Researcher: The target is an ATP-binding cassette domain-containing protein from Bacillota: MKKEIIKINNINKAFRENPVLIDLDFSVYDNDVIYIKGENGCGKSTLLKVICGLLDIDSGSVEINSNYYIGALIENPEFSDFSNIKENLLFLGNLRSKLNIKELENLCRDFHLNLNDKKLLRNYSIGMKQKMGIIQAIMENQDILIFDEPTRGLDDYSIEVFIKKMKDLIEKGKTIIIASHDFVDIGYSRFITMKNGRLYEETAE

The starting minibinder is: MKRYRARNATVTVDTDDDGRPTLTIETDDLTRTQTFSEAPRVVVDDDRLWIALAGNASGVYILGLDAERIE

The two are predicted to dock like this:
Amino acid sequence: MKKEIIKINNINKAFRENPVLIDLDFSVYDNDVIYIKGENGCGKSTLLKVICGLLDIDSGSVEINSNYYIGALIENPEFSDFSNIKENLLFLGNLRSKLNIKELENLCRDFHLNLNDKKLLRNYSIGMKQKMGIIQAIMENQDILIFDEPTRGLDDYSIEVFIKKMKDLIEKGKTIIIASHDFVDIGYSRFITMKNGRLYEETAE
Amino acid sequence: MKRYRARNATVTVDTDDDGRPTLTIETDDLTRTQTFSEAPRVVVDDDRLWIALAGNASGVYILGLDAERIE
């Protein structure tokens, strides 16, 4: 049974008359694991921002099932540089459900981060902040997981941790959308190429 | 100042004394405020509150809550 949880109908978006999304249709179904491939600048981040409500469209519609919560990491993560890792990750915590702090500690440890580190984030590397963005996108049992270039800035170890976490989430029935230039196989069910502001879906074979 | 009610929280977008954007989250148990480089975006759509944190090279975090704007 296929339940449509995101429906995008005929959306258009342009910046200073430069079209970026062109008459774009896109449907996401419950438990989809979608790879969106495309060259830098093809509109991937723009599409994901539209889905997440961060960017207004010029025309068309975006509908998201109200019972589904999104966890997303789009472009480079930004946190408060004046706070430590725990303060940043817990800032939006407990709004949807109560966080299990032990589970969050373990998730951080898997990525070689220490949730109890008092160091301010201004002293964290780009790669450390990328891992925090991944953690924040998944730490609250979100239903739809959206990642833009999630492995950018990660070492080989952290990429393997990411892949393992994605496979675990797939087994739990999560819906996942990954947009990236380079392929990182987590077990995708749908393969889409984005080119010139348009989507082209490939057959599964 | 803009204020929103979610089921578990009140969310306020404001500025501090230096004019920097702030986001305050109040729950029954505690209140917390953080200062950001760019204003957090709070959107209410179909009784859902979206909180997105964005910057010049921004990362984005979306948290859907049943919500309404109250101020």
């Amino acid at each position: 049974m296929k339940k449509e949880i995101i429906k995008i109908n005929n959306i258009n978006k342009a910046f200073r008359e430069n079209p970026v999304l062109i008459d774009l249709d896109f449907s996401v179904y419950d438990n989809d694991v979608i790879y969106i491939k495309g060259e830098n600048g093809c509109g991937k981040s723009t599409l994901l921002k539209v889905i997440c409500g961060l960017l207004d469209i010029d025309s068309g519609s975006v509908e998201i099932n109200s019972n589904y919560y999104i966890g997303a990491l789009i472009e480079n993560p930004e946190f408060s540089d004046f706070s430590n890792i725990k303060e940043n990750l817990l800032f939006l915590g407990n709004l949807r459900s109560k966080l299990n702090i032990k589970e969050l500690e373990n998730l951080c440890r898997d990525f070689h981060l220490n949730l109890n580190d008092k160091k301010l984030l201004r002293n964290y590397s780009i790669g450390m902040k990328q891992k925090m963005g991944i953690i924040q996108a998944i730490m609250e049992n979100q239903d739809i997981l959206i990642f833009d270039e999630p492995t950018r800035g990660l070492d080989d170890y952290s990429i393997e941790v990411f892949i393992k976490k994605m496979k675990d989430l797939i087994e739990k029935g999560k819906t996942i959308i990954i947009a990236s230039h380079d392929f990182v196989d987590i077990g995708y069910s749908r393969f889409i190429t984005m080119k010139n502001g348009r989507l082209y879906e490939e057959t599964a074979e | 100042m803009k204020r929103y009610r979610a089921r578990n929280a009140t969310v306020t977008v404001d500025t501090d004394d230096d004019g920097r954007p702030t986001l305050t989250i109040e729950t029954d148990d505690l209140t917390r405020t953080q200062t950001f480089s760019e204003a957090p975006r709070v959107v209410v759509d179909d009784d859902r509150l979206w909180i997105a944190l964005a910057g010049n090279a921004s990362g984005v975090y979306i948290l859907g809550l049943d919500a309404e704007r109250i101020e």

Modeller: All structures and outcomes here are computed, not measured experimentally.

Researcher: Binder Gln34 touches target Ser80 and Phe91 and hydrogen-bonds to Glu87's backbone, Ile62 touches target Cys52, Leu54 and Ile70, and Gly64 grazes target Tyr69. Does the p.Gln34Phe, p.Ile62Val, p.Gly64Ala variant retain less affinity?

Modeller: Yes, far less is predicted. No reliable pose emerges, so contacts cannot explain why. The start remains the working design.

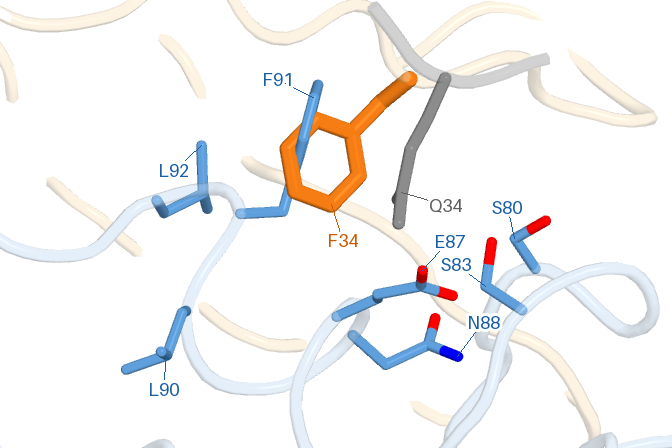
Mutation p.Gln34Phe, overlaid on the earlier pose near Ser80 and Phe91, with the old side chain gray, the new orange and target residues blue. The close-ups each come from a single predicted structure, whose polar contacts are dashed; only those that persist from model to model count as bonds in the text.

Researcher: Binder Ile25 touches target Phe91, Leu92 and Leu95, while Arg41 touches target Leu54 and hydrogen-bonds to its backbone. True or false: p.Ile25Phe with p.Arg41Leu would outperform the working design.

Modeller: False, it is predicted to underperform badly. Its placement is too uncertain to show a cause.

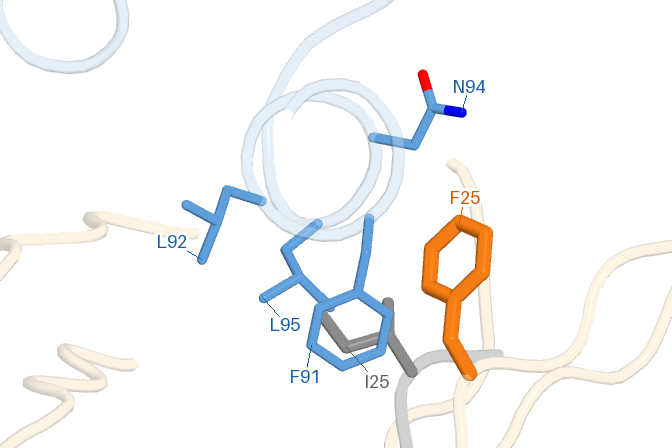
Mutation p.Ile25Phe near target Phe91, Leu92 and Leu95.

Researcher: Binder Arg41 holds target Leu54, and Ile51 grazes target Leu92. How do p.Arg41Lys and p.Ile51Val alter the interaction?

Modeller: Predicted binding is essentially unaltered, and neither is kept. Lysine preserves arginine's contacts, and valine rests against target Leu92. The pose shifts, gaining a hydrogen bond to target Glu78 but losing those to Glu87 and Asn65, perhaps an even trade.

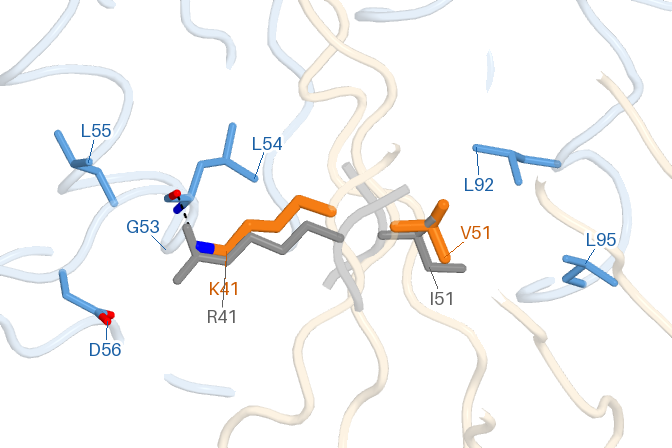
Mutations p.Arg41Lys and p.Ile51Val near target Leu54 and Leu92.

Researcher: Binder Gln34 meets target Ser80, Glu87 and Phe91, and Trp50 touches target Ile70. Do p.Gln34Leu and p.Trp50Val leave affinity intact?

Modeller: No, predicted affinity actually rises greatly, and both are carried forward. Leu34 gives up the hydrogen bond but touches target Ser80, Asn88 and Phe91, while Val50 meets target Leu54. Leucine plausibly suits the aromatic ring better than polar glutamine, though either mutation could drive the gain.

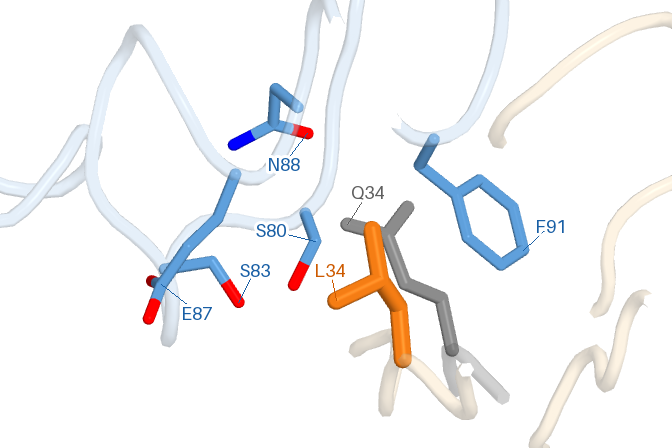
Mutation p.Gln34Leu near target Ser80, Asn88 and Phe91.

Researcher: Binder Thr35 touches target Phe82 and hydrogen-bonds through its backbone to Ser80. Ala57 grazes target Ile74 and Asn76, and Leu63 touches target Leu95. Does the p.Thr35Val, p.Ala57Asp, p.Leu63Ser variant retain less affinity?

Modeller: No, it is predicted to hold more and becomes the working design. Val35 keeps threonine's contacts, Asp57 meets target Lys49, and Ser63 skims target Arg96. Binder Asn56 and Gly59 gain backbone hydrogen bonds to target Lys49 and Ile74, respectively. Complementary charge and a better-seated loop may contribute.

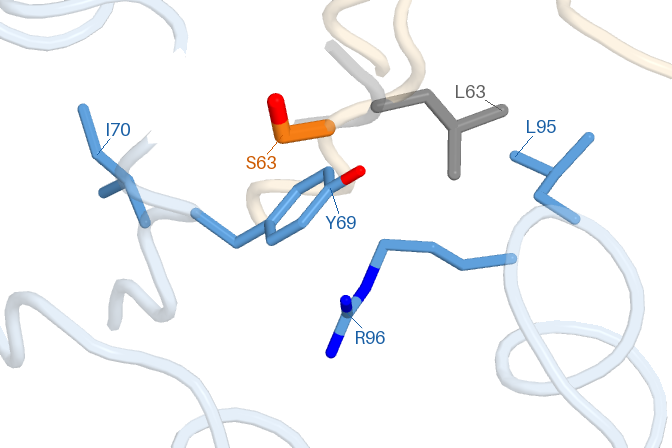
Mutation p.Leu63Ser near target Leu95 and Arg96.

Researcher: Binder Tyr61 now grazes target Gln136, and Ile62 lacks a steady partner. True or false: p.Tyr61Leu with p.Ile62Lys would bind better.

Modeller: False, it is expected to bind worse. Leu61 touches target Leu92, while Lys62 touches target Cys52 and Ile70 and hydrogen-bonds to the cysteine's backbone. Losing the ring or placing charge against nonpolar residues may outweigh these additions.

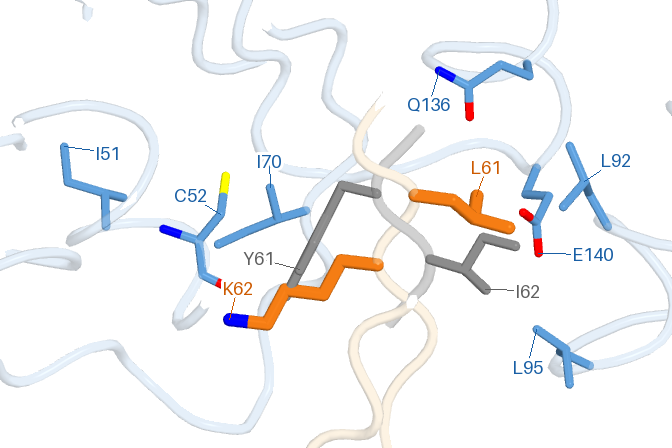
Mutations p.Tyr61Leu and p.Ile62Lys near target Cys52, Ile70 and Leu92.

Researcher: Binder Ile51 grazes target Leu95, and Ala54 touches target Glu78. State how p.Ile51Leu and p.Ala54Gly alter the interaction.

Modeller: The modelled interaction is enhanced, and both join the working design. Leu51 settles against target Leu95, while Gly54, in a loop, only brushes target Glu78. Leucine's different branching may help it reach the hydrophobic patch from its strand, although glycine could also contribute.

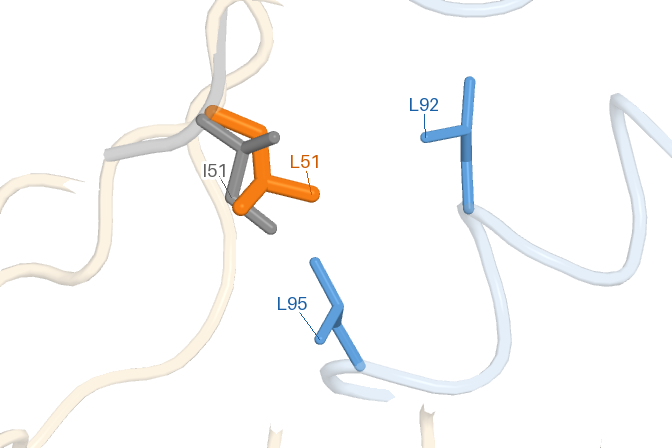
Mutation p.Ile51Leu near target Leu92 and Leu95.

Researcher: Binder Leu23 touches target Phe91, Arg48 hydrogen-bonds to the target backbone at Asn65 and Tyr68, and Leu49 touches target Leu95. Do p.Leu23Phe, p.Arg48Tyr and p.Leu49Lys leave affinity intact?

Modeller: No, predicted affinity drops sharply. Phe23 keeps its partner, Tyr48 trades the hydrogen bonds for contact with target Gly53 and Ile64, and Lys49 finds no lasting contact. Losing polar anchoring and hydrophobic cover together probably hurts.

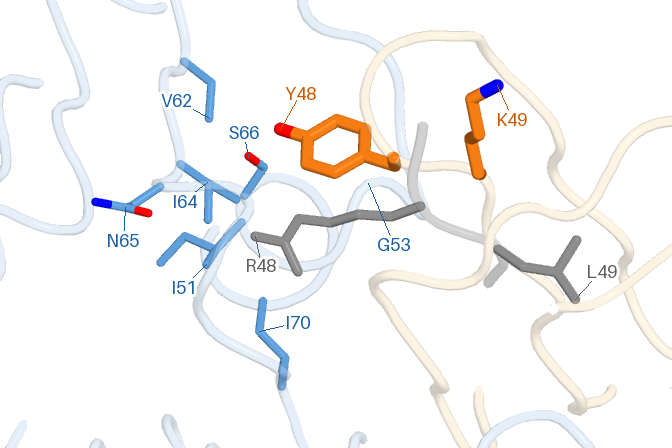
Mutations p.Arg48Tyr and p.Leu49Lys near target Gly53, Ile64 and Asn65.

Researcher: Binder Leu51 and Ser63 both touch target Leu95. Does the p.Leu51Ile, p.Ser63Ile variant retain less affinity?

Modeller: Yes, less is predicted. Ile51 hardly reaches target Leu95, and Ile63 meets target Cys52 and Ile70. Binder Tyr61 and Ile62 lose target Leu92 and Cys52, respectively, suggesting disturbed packing along that strand.

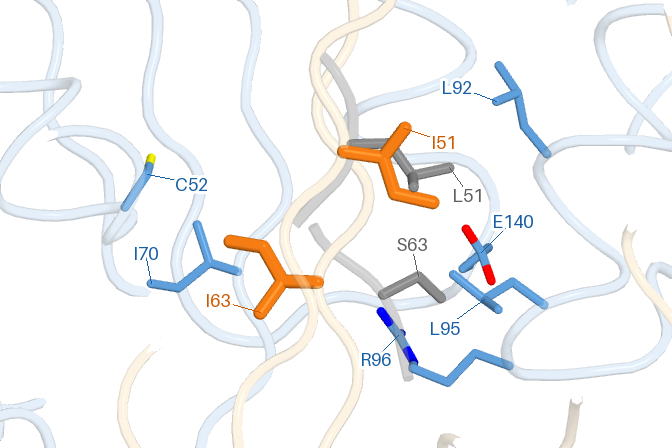
Mutations p.Ser63Ile and p.Leu51Ile near target Cys52, Ile70 and Leu95.

Researcher: Binder Leu34 touches target Ser80, Asn88 and Phe91, Val43 grazes target Gly53 and Leu54, and Val60 touches target Leu54 and Ile74. True or false: p.Leu34Lys, p.Val43Ile and p.Val60Ile together would outperform the working design.

Modeller: False, they are predicted to underperform. Lys34 meets target Ser83, Glu87 and Phe91, Ile43 touches target Leu54, and Ile60 keeps valine's partners. Lysine may suit the aromatic patch poorly, and binder Arg41 also loses its hydrogen bond.

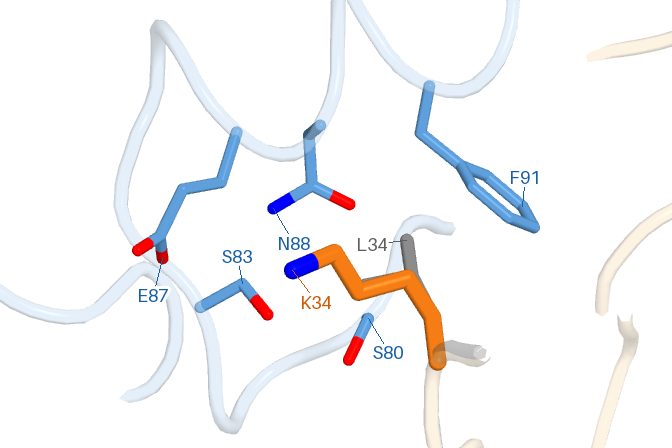
Mutation p.Leu34Lys near target Glu87 and Phe91.

Researcher: Binder Ile25 touches target Phe91 and Leu95, Leu34 sits against target Ser80, Asn88 and Phe91, and Gly64 skims target Arg96. How do p.Ile25Val, p.Leu34Gln and p.Gly64Gln alter the interaction?

Modeller: The computed interaction is greatly diminished. Val25 keeps its partners, Gln34 retains only target Phe91, and Gln64 touches target Tyr69 and Ile70, hydrogen-bonding to the latter's backbone. Binder Val35 loses target Ser80 and Phe82, and new hydrogen bonds elsewhere apparently cannot compensate.

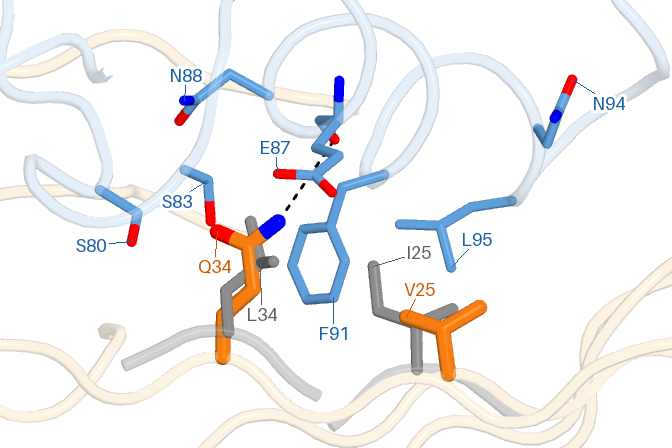
Mutations p.Leu34Gln and p.Ile25Val near target Ser80, Phe91 and Leu95.

Researcher: Binder Ile25 touches target Phe91 and Leu95, Thr33 has no regular partner, and Ser37 grazes target Asp81 and Phe82. Do p.Ile25Leu, p.Thr33Leu and p.Ser37Asn leave affinity intact?

Modeller: Yes, predicted affinity is about the same, and none is kept. Leu25 adds target Asn94, Leu33 brushes target Ser83, and Asn37 hydrogen-bonds to target Asp81 and touches Phe82. Contacts lost by binder Leu30, Arg32 and Leu34 may cancel these gains.

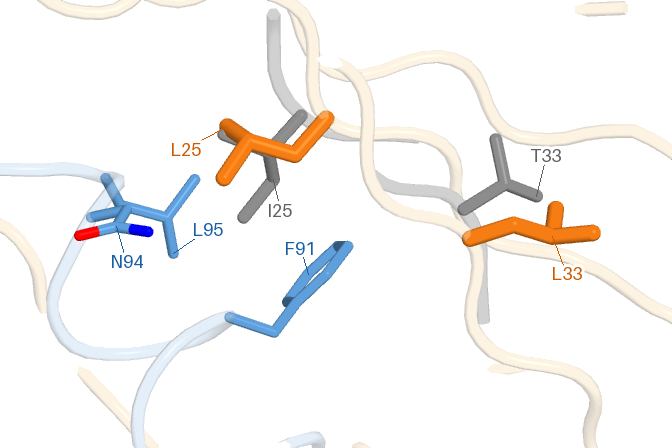
Mutations p.Ile25Leu and p.Thr33Leu near target Phe91, Asn94 and Leu95.

Researcher: Binder Arg32 touches target Phe91, and Ile62 touches target Cys52 and Ile70. Does the p.Arg32Leu, p.Ile62Lys variant retain less affinity?

Modeller: No, roughly the same is predicted, so the working design stays. Leu32 meets target Glu87 and Leu90, while Lys62 merely skims target Ile70. New hydrogen bonds from binder Asn8 to target Asn94 and Leu95 may offset the lost packing.

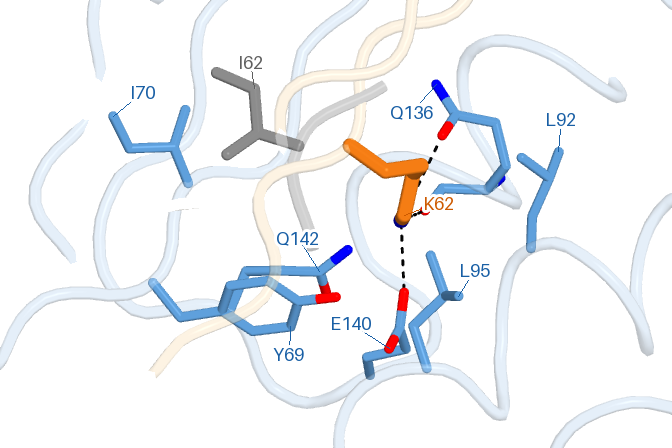
Mutation p.Ile62Lys near target Tyr69 and Ile70.

Researcher: Binder Leu53 touches target Glu78, and Ser63 touches target Leu95. True or false: p.Leu53Ala with p.Ser63Ile would bind better.

Modeller: False, it is expected to bind far worse. Ala53 still meets target Glu78, and Ile63 touches target Leu92 and Leu95, but binder Leu30 and Leu49 lose target Asn94 and Leu95, respectively. Redistributing bulk may unsettle the fit against that helix.

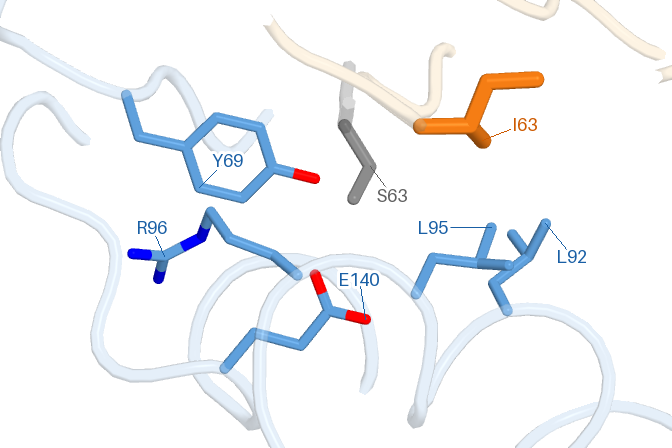
Mutation p.Ser63Ile near target Leu92 and Leu95.

Researcher: Binder Leu34 touches target Ser80, Asn88 and Phe91, and Ile62 rests on target Cys52 and Ile70. State how p.Leu34Phe and p.Ile62Pro alter the interaction.

Modeller: The modelled interaction is diminished. Phe34 exchanges target Asn88 for Ser83 and Glu87, while Pro62 adds target Ala72 and a backbone hydrogen bond to Arg96. Binder Leu30 and Leu49 again lose their helix contacts. The ring may be too bulky, or proline may distort its strand.

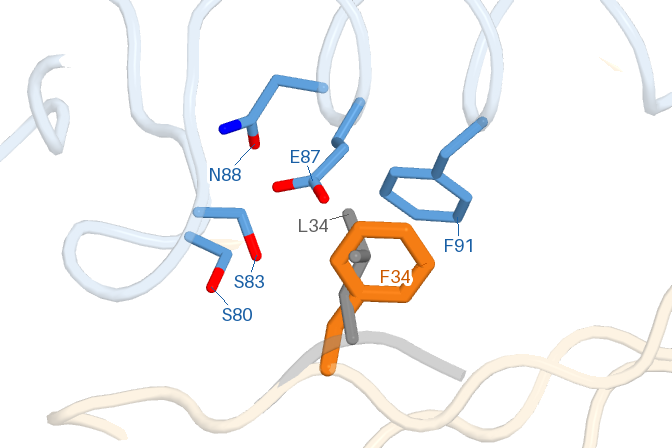
Mutation p.Leu34Phe near target Ser83, Glu87 and Phe91.

Researcher: Binder Val60 touches target Leu54 and Ile74, Tyr61 touches target Leu92, and Ser63 touches target Leu95. Do p.Val60Tyr, p.Tyr61Arg and p.Ser63Leu leave affinity intact?

Modeller: No, predicted affinity falls steeply. Those contacts persist, and Tyr60 adds target Cys52 and Ala72. Arg61 forms a salt bridge with target Glu140 but approaches target Arg96. That repulsion may hurt, as may losing binder Arg48's hydrogen bonds and Leu49's packing.

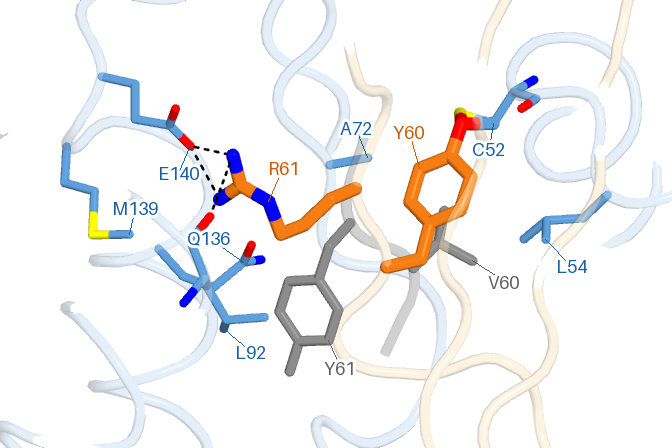
Mutations p.Tyr61Arg and p.Val60Tyr near target Leu54, Leu92 and Glu140.

Researcher: Which design is best overall?

Modeller: The one carrying p.Gln34Leu, p.Thr35Val, p.Trp50Val, p.Ile51Leu, p.Ala54Gly, p.Ala57Asp and p.Leu63Ser, which has a confidently modelled interface and far better predicted binding than the start: MKRYRARNATVTVDTDDDGRPTLTIETDDLTRTLVFSEAPRVVVDDDRLVLALGGNDSGVYISGLDAERIE

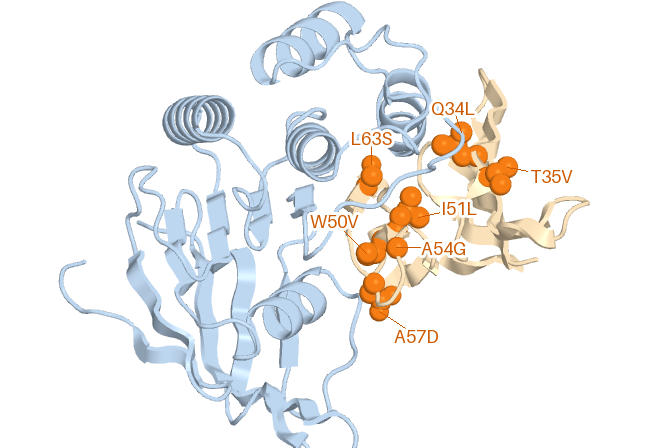
The final complex, with the target pale blue, the binder pale orange and mutated side chains as orange spheres.

Researcher: What does this target want from a binder?

Modeller: The predictions favor aliphatic side chains against the target helix bearing Phe91 and Leu95, supplied by binder Leu23, Ile25, Leu34, Leu49 and Leu51, with Tyr61 against target Leu92. Binder Val50, Val60 and Ile62 cover the nonpolar patch around target Cys52, Leu54 and Ile70, though lysine at 62 is tolerated in one combination.

They also favor binder Arg41 and Arg48 bonding to target backbone, backbone hydrogen bonds from binder Val35, Asn56 and Gly59, and an acidic Asp57 beside target Lys49.

They disfavor polar or aromatic residues at binder position 34, bulky hydrophobic ones at 63, and replacing Tyr61, although these mutations always come with others, so individual effects remain inferences. Added contacts often fail to help when established ones are lost.